# Nanobody variants against a DUF2241 domain-containing protein

Target, a DUF2241 domain-containing protein: MAGIKELDQLLASMHPALIDGDWVFCTVSGALSEYIALNPRATFQEEEGMTLLVSKSAADQAGLNYEGVYKQITLTVHSSLDAVGLTAAVANKLADNGISANVIAAYYHDHIFVQAEKAEPALAALQEFVQG

Starting nanobody binder, numbered sequentially along its chain: QLQLVESGGGLVQAGGSMRLSCAASGSIIAALMGWHRQAPGKQRELVAAIIGRNIRYDDSVKGRFTISRDNTKNTVYLQMNSLKVEDTAVYYCARSVLIDDTFYTYWGQGTQVTVSS

Predicted starting complex, target first:
């Protein structure tokens, strides 16, 4: 895997994009097949239940409980590189600005979910990597 | 083509009970199923919804109404207890799926519930 210079180049080439939509994290019991009608963005099976990341509108329609509303920021650089240090750099940048990050490392991209009221500051903070 | 057929409505005295059924022509296992109602001169409103093991009730019916389903019969039920005159409405069965932030909802023809004092 690449060293610090390659990480700096990856961060500088990163183009964070704020995606439309409001998202929430819920937990449910039972099988994923029972919840497909909610079109979950992501799922994660835990011992206590299954996490569903769904739109706020889907959660409200289904009566799912959640705490907080989130916005999605996608890092448009492909995640096909070994991301040694990338996630840490992103998380540290957001933490330095008082922003908690929920990162989903997907096949093509990393997606960062932040509280909706902090979405614009989070985007601005990540855009500093692109600036010289 | 999906069809939803409601049954079980009618006239009932206040304080009484009634059970509505909604028979679907296809599988309801993965669907967001619900009951809505429309009182005279009012907008259609959600009464109860069920998906997977998650159930939602409108506050006005909590503790009095119970939604359930039988996946082997493709049927959704609404058990209504302690009925009030304000529960008078046409009750509609609904099946919904969210595609690209748009709910596609299929409605039954409705069944009248009339609660007399």

Every structure and binding effect described here is a computational prediction rather than a measurement.

## Mutant 1: Arg53→Ser/Arg56→Lys

For Arg53→Ser/Arg56→Lys, both in CDR2, predicted binding is higher than for the starting design, the first baseline. Binder Arg53 rests against target Gly30 and forms a salt bridge with Glu34. Serine gives these up, keeps the backbone hydrogen bond to target Tyr35 and adds a hydrogen bond to Ser29. Binder Lys56 repeats the arginine's contacts with target Asp60 and Gly63. A small hydroxyl may suit position 53 better than a long charged side chain, though neither edit is tested alone. Both carry forward.

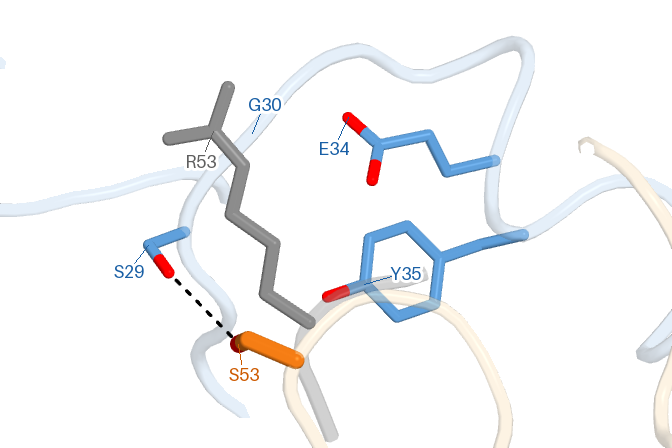
Arg53→Ser, with the old side chain gray, the new one orange, and target Ser29, Gly30, Glu34 and Tyr35 blue. Here and below, any dashes link polar atoms that lie close in one sampled model; only those that persist from model to model count as bonds in the text.

## Mutant 2: Leu98→Met

Leu98→Met, in CDR3, is a predicted improvement. Methionine keeps leucine's backbone hydrogen bond with target Ala37 and its packing against Leu38 and Asn39, and also reaches Ala58 in another helix. Binder Ala30 meanwhile settles against target Ile36. The longer, flexible side chain probably helps by spanning the two helices. This mutant becomes the baseline.

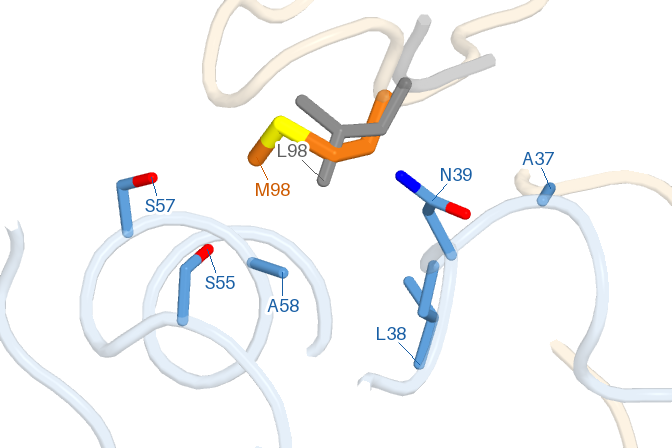
Leu98→Met among target Ala37, Leu38, Asn39 and Ala58.

## Mutant 3: Ala30→Gly/Lys56→Arg

The Ala30→Gly/Lys56→Arg variant is expected to gain affinity. In CDR1, binder residue 30 trades packing against target Ile36 for a main-chain hydrogen bond with Ala37, plausibly because removing the methyl lets the backbones approach. The restored binder Arg56 holds target Asp60 and Gly63 as lysine does, but lacks the Ala62 contact that lysine makes in the baseline. The effects cannot be separated, and both edits are kept.

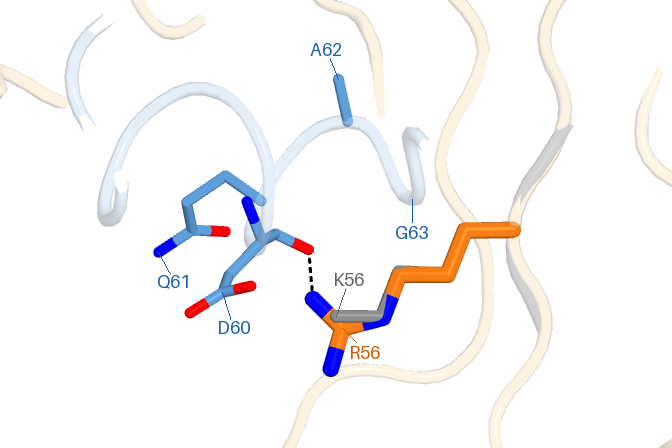
Lys56→Arg beside target Asp60, Gln61, Ala62 and Gly63.

## Mutant 4: Ala31→Ser/Asn54→Gln

If the binder takes on Ala31→Ser/Asn54→Gln, its engagement with the target is predicted to be preserved. CDR1 residue 31 only grazes target Ala37 in either form. In CDR2, Gln54 keeps target Leu64 and extends to Val28, while binder Arg56 gains a hydrogen bond to the backbone of target Gln61. These additions bring no evident benefit, and the baseline stands.

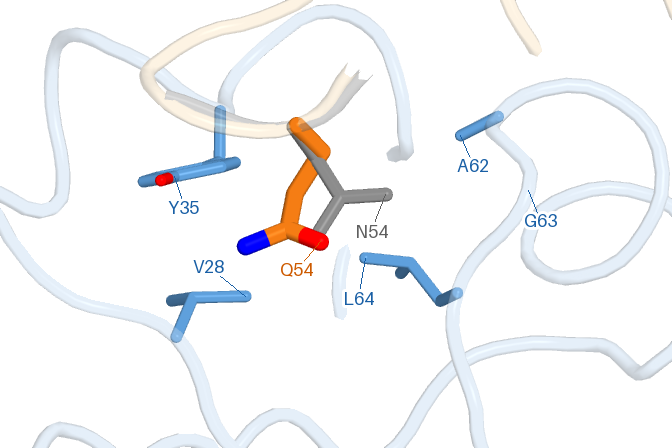
Asn54→Gln near target Val28, Tyr35 and Leu64.

## Mutant 5: Ser53→Ile/Met98→Leu

Modelled binding after Ser53→Ile/Met98→Leu is worse than that of the baseline. Binder Ser53 hydrogen-bonds to target Ser29 and Tyr35, whereas isoleucine, with no hydroxyl, merely brushes them. Binder Leu98 keeps the contacts with target Ala37, Leu38 and Asn39 but falls short of Ala58. That reverses the favorable edit of mutant 2, and the lost polar contacts probably add to the cost. Neither edit is kept.

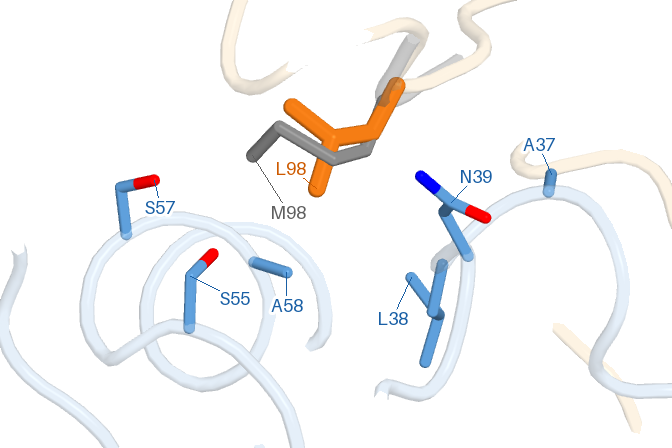
Met98→Leu with target Ala37, Leu38, Asn39 and Ala58.

## Mutant 6: Ala49→Tyr/Met98→Gln

For Ala49→Tyr/Met98→Gln, computed binding is lower. In CDR2, Tyr49 packs against and hydrogen-bonds to target Gln61, which alanine scarcely reaches, while binder Leu32 loses its hold on that residue. Binder Gln98 keeps the backbone bond with target Ala37 but exchanges packing on Leu38, Asn39 and Ala58 for hydrogen bonds to Ser55 and Ser57. Binder Gly30 and Arg56 also gain bonds to the target backbone. The new polar contacts seem not to repay the lost packing, perhaps because polar groups must shed water to form them. Both edits are dropped.

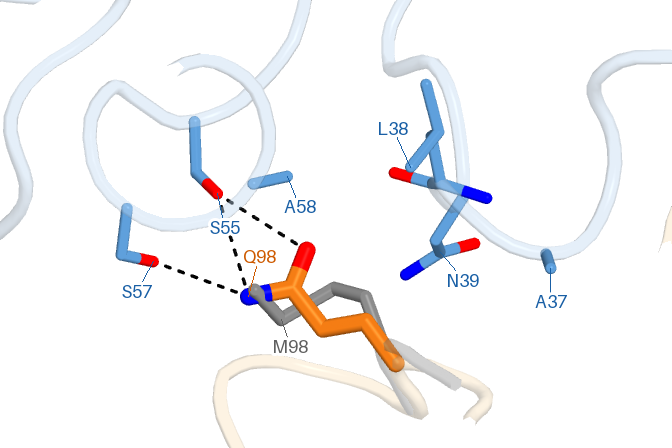
Met98→Gln amid target Leu38, Asn39, Ser55, Ser57 and Ala58.

## Mutant 7: Ile51→Val

Ile51→Val, in CDR2, is predicted to be a wash. Valine, one carbon smaller, still lies against target Tyr35 and Leu38 but no longer meets Ala62. This suggests that the hydrophobic contact with Tyr35 and Leu38 is the more important part. The baseline keeps Ile51.

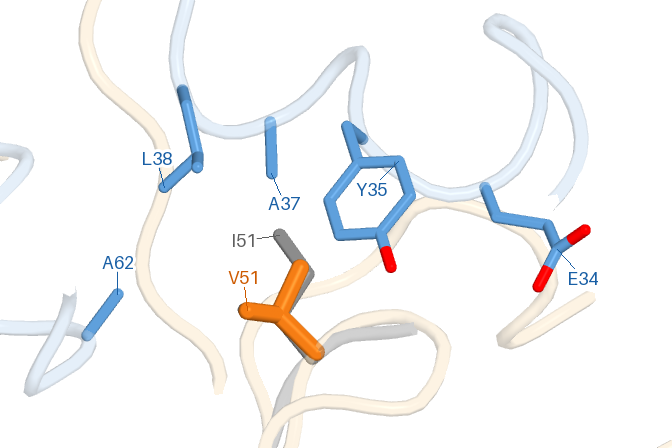
Ile51→Val facing target Tyr35, Leu38 and Ala62.

## Mutant 8: Ser96→Arg/Phe103→Leu

The Ser96→Arg/Phe103→Leu variant is expected to keep roughly the baseline's affinity. Both edits lie in CDR3. Binder Ser96 hardly contacts target Ala37, while the longer arginine hydrogen-bonds to Gln61. Binder Phe103 covers target Ala58 and Gln61, and leucine retains only Gln61. The gain and loss may cancel, or both may be minor. The baseline is unchanged.

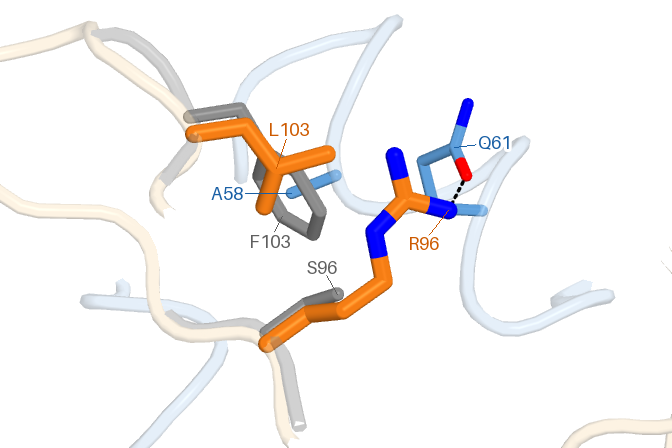
Ser96→Arg/Phe103→Leu next to target Ala58 and Gln61.

## Mutant 9: Met98→Tyr/Phe103→Arg

If the binder takes on Met98→Tyr/Phe103→Arg, its modelled engagement is enhanced. Binder Tyr98 gives up methionine's contacts with target Ala37, Leu38 and Ala58, but lies against Asn39 and hydrogen-bonds to it. Binder Arg103 loses phenylalanine's packing on target Ala58 and Gln61 and finds no lasting partner.

Neighboring residues fill in. Binder Ile99 takes over the backbone bond with target Ala37 and packs against it, and binder Gly30 adds a backbone bond with target Ile36. The benefit may come from this reseating of CDR3, although neither edit can be credited alone. Both enter the baseline.

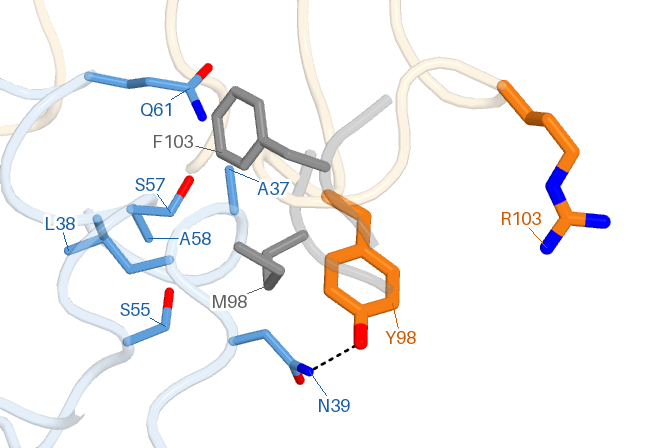
Met98→Tyr/Phe103→Arg with target Ala37, Leu38, Asn39, Ala58 and Gln61.

## Mutant 10: Val97→Ile/Ile99→Met

Predicted binding after Val97→Ile/Ile99→Met is worse than that of the baseline. CDR3 residue 97 stays at the fringe of target Ile36 and Ala37. Binder Met99 preserves isoleucine's contacts with target Ala37, Leu38, Ala58 and Gln61, adding packing on Ala62 and a backbone hydrogen bond to Gln61. Binder Leu32, however, loses target Ala62. Methionine may compete with it for that surface, but the contacts do not clearly explain the decline. The edits are set aside.

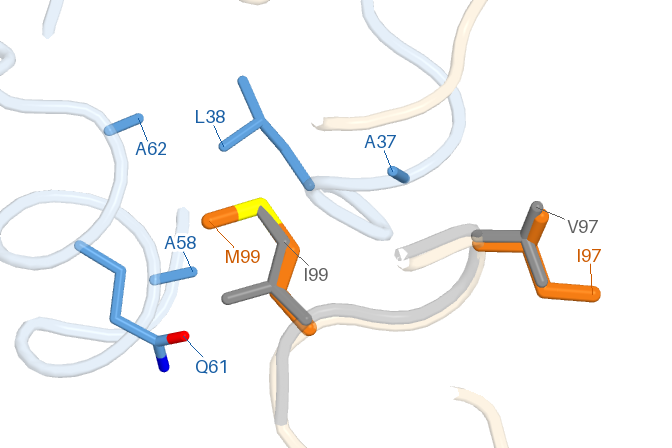
Val97→Ile/Ile99→Met against target Ala37, Leu38, Ala58, Gln61 and Ala62.

## Mutant 11: Ile99→Val

For Ile99→Val, computed binding is steady. Valine retains the backbone bond with target Ala37 and the packing across Ala37, Leu38, Ala58 and Gln61. It adds a backbone hydrogen bond to Gln61, while binder Gly30 loses its bond with target Ile36. Either β-branched hydrophobic residue appears to fill this space adequately. Ile99 stays in the baseline.

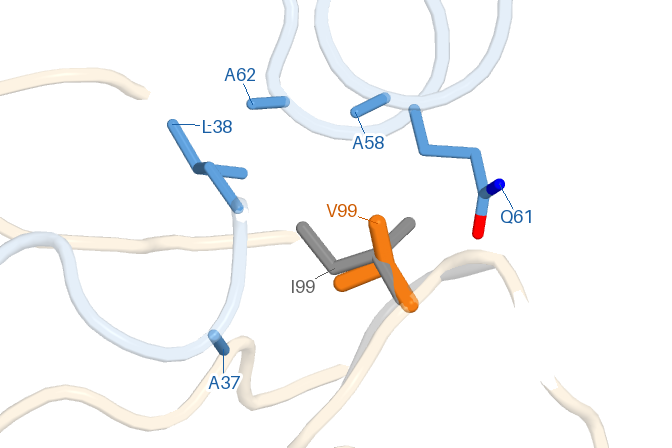
Ile99→Val among target Ala37, Leu38, Ala58 and Gln61.

## Mutant 12: Gly30→Ala/Ile99→Arg

Gly30→Ala/Ile99→Arg is predicted to be a severe impairment. Binder Ala30 keeps the backbone bond with target Ala37 but not with Ile36. Binder Arg99 abandons all of isoleucine's contacts and only skims target Asn39. Binder Tyr98 shifts from target Asn39 to Ala37, Leu38 and Ser57, and binder Gly52 loses its backbone bond with target Glu34. A long charged side chain probably cannot occupy isoleucine's largely nonpolar site, though the alanine may contribute too. Neither edit carries forward.

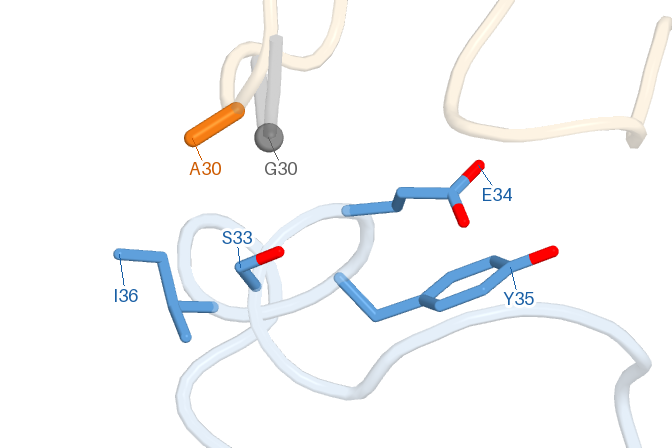
Gly30→Ala alongside target Ser33, Glu34, Tyr35 and Ile36.

## Mutant 13: Gly30→Asp/Arg56→Ser

The Gly30→Asp/Arg56→Ser variant is expected to lose much of its affinity. It cannot be placed reliably on the target, so its contacts are unknown. In the baseline, binder Gly30 pairs with the backbone of target Ile36 and Ala37, a close approach that aspartate could obstruct. Serine is probably too short to replace binder Arg56 at target Asp60 and Gly63. The baseline holds.

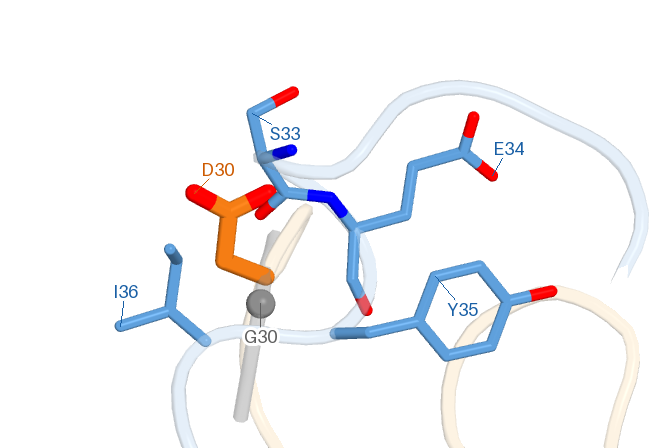
Gly30→Asp laid onto the baseline pose, by target Ser33, Glu34, Tyr35 and Ile36.

## Mutant 14: Gly52→Met/Arg56→His

If the binder takes on Gly52→Met/Arg56→His, its predicted engagement is greatly impaired, and no trustworthy bound arrangement emerges. In the baseline, CDR2 Gly52 bonds backbone to backbone with target Glu34, which may leave no room for a side chain. Histidine also lacks arginine's reach toward the backbone of target Asp60. Either edit could be responsible, and both are discarded.

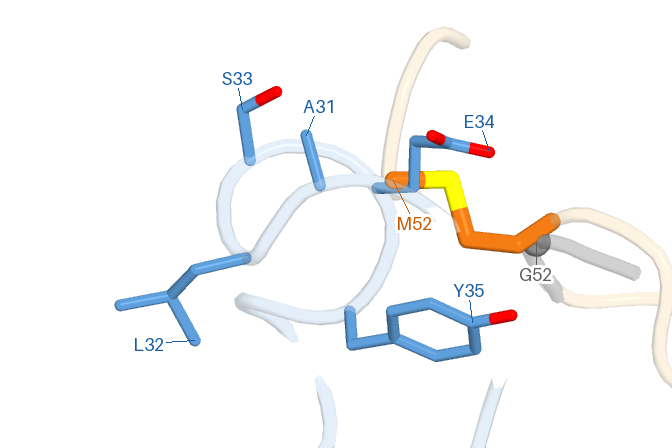
Gly52→Met overlaid on the baseline pose, near target Ser33, Glu34 and Tyr35.

## Mutant 15: Ile51→Leu/Ser53→Tyr

Computed binding after Ile51→Leu/Ser53→Tyr is far worse than that of the baseline. The binder's position is uncertain, leaving only the old contacts as a guide. Leucine moves the branch point of a side chain that fits against target Tyr35 and Leu38. Tyrosine retains a hydroxyl, but on a bulky ring that probably cannot reproduce serine's bond to target Ser29. Neither edit is adopted.

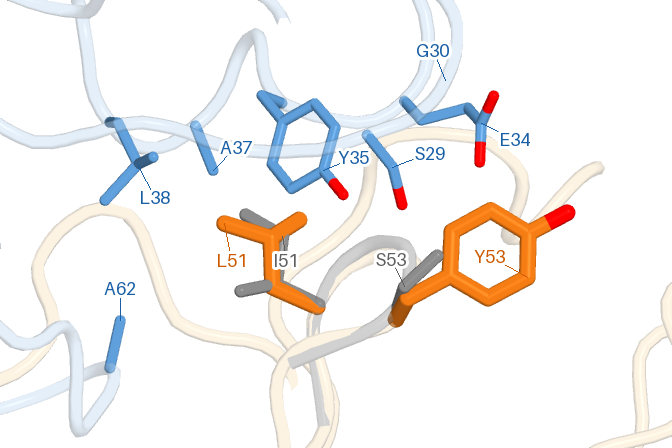
Ile51→Leu/Ser53→Tyr placed on the baseline pose, with target Ser29, Glu34, Tyr35 and Leu38.

## Mutant 16: Tyr98→Leu/Ile99→Arg

For Tyr98→Leu/Ile99→Arg, modelled binding is much lower. Binder Leu98 leaves target Asn39, takes the backbone bond with Ala37 and packs against Leu38 and Ala58. Binder Arg99 again vacates isoleucine's site and just grazes target Asn39. Binder Asp100 loses its hydrogen bonds to target Ser55 and Ser57, and binder Gly30 its bond with target Ile36. The parallel with mutant 12 points toward the arginine without isolating it. The baseline remains.

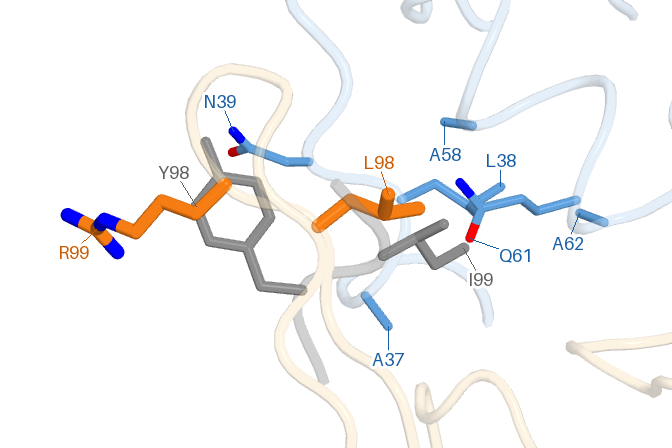
Tyr98→Leu/Ile99→Arg around target Ala37, Leu38, Asn39 and Ala58.

## Mutant 17: Leu32→Ile/Ile99→Pro

Leu32→Ile/Ile99→Pro brings a large predicted impairment. CDR1 residue 32 moves from target Gln61 and Ala62 to Leu38. Proline, which has no backbone NH to donate, loses the bond with target Ala37 and contacts only Ala58 and Gln61. Binder Tyr98 picks up that bond and releases its own to target Asn39. Binder Ile51 and Val97 gain some packing, but Gly30 and Gly52 lose backbone bonds with target Ile36 and Glu34, respectively. The disturbance seems to spread across all three CDRs, and neither edit is kept.

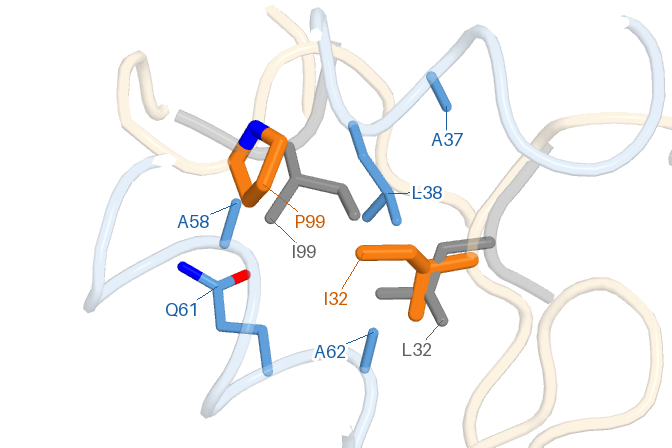
Leu32→Ile/Ile99→Pro beside target Ala37, Leu38, Ala58, Gln61 and Ala62.

## Mutant 18: Gly52→Trp/Asn54→Asp

The Gly52→Trp/Asn54→Asp variant is predicted to lose affinity sharply and has no dependable bound structure. Tryptophan, like methionine in mutant 14, probably crowds the spot where binder Gly52 meets the backbone of target Glu34. Aspartate puts a charge where binder Asn54 rests on the nonpolar target Leu64. Their shares of the loss are unresolved, and both edits are dropped.

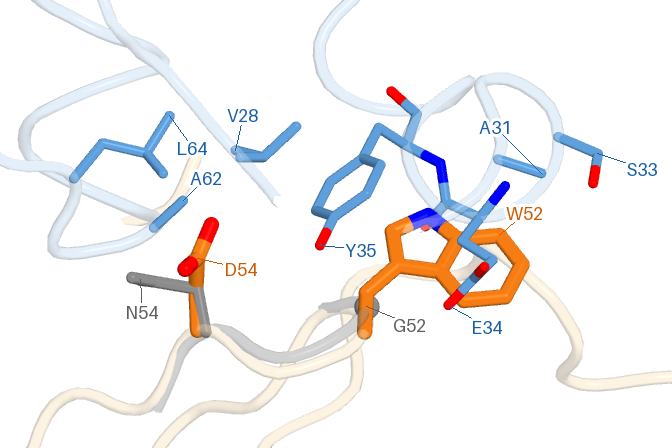
Gly52→Trp/Asn54→Asp superposed on the baseline pose, near target Val28, Glu34, Tyr35 and Leu64.

## The best design

Mutant 9 ranks highest overall, with predicted binding far better than that of the start, from which it differs by Ala30→Gly/Arg53→Ser/Leu98→Tyr/Phe103→Arg. Its interface is modelled with confidence.

Final sequence: QLQLVESGGGLVQAGGSMRLSCAASGSIIGALMGWHRQAPGKQRELVAAIIGSNIRYDDSVKGRFTISRDNTKNTVYLQMNSLKVEDTAVYYCARSVYIDDTRYTYWGQGTQVTVSS

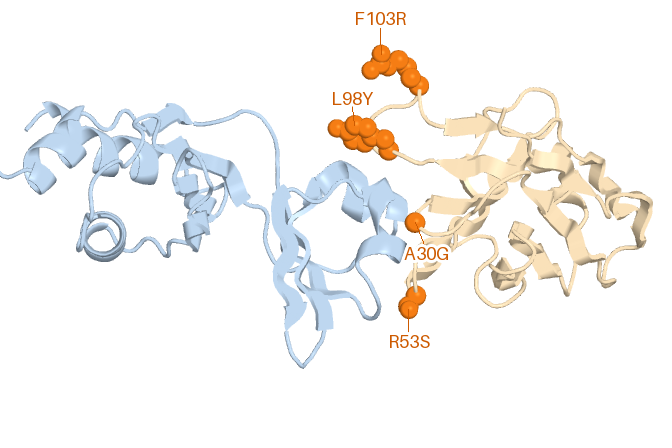
The whole final complex, with the target pale blue, the binder pale orange and the side chains that differ from the start as orange spheres.

## What this target wants from a binder

The predictions favor close backbone pairing with the target helix that runs from Ser33 to Leu38. Binder Gly30, Gly52 and Ile99 supply it, and every mutant that replaces either glycine fares far worse, although each carries a second edit.

They also favor compact hydrophobic side chains across that helix and the one bearing target Ala58, Gln61 and Ala62: isoleucine or valine at binder positions 51 and 99, alongside Leu32. Around these, the preferred design has a small hydroxyl at position 53 for target Ser29, tyrosine at 98 for target Asn39 (introduced together with Arg103), and aspartate at 100 for target Ser55 and Ser57. Asparagine or glutamine at 54 covers target Leu64, and a long basic residue at 56 reaches the backbone of target Asp60.

Judging from paired edits, the predictions disfavor added side chains at binder positions 30 and 52, bulk at 53, shorter residues at 56, and methionine or especially arginine or proline at 99. They also weigh against new hydrogen bonds that come at the expense of the central packing.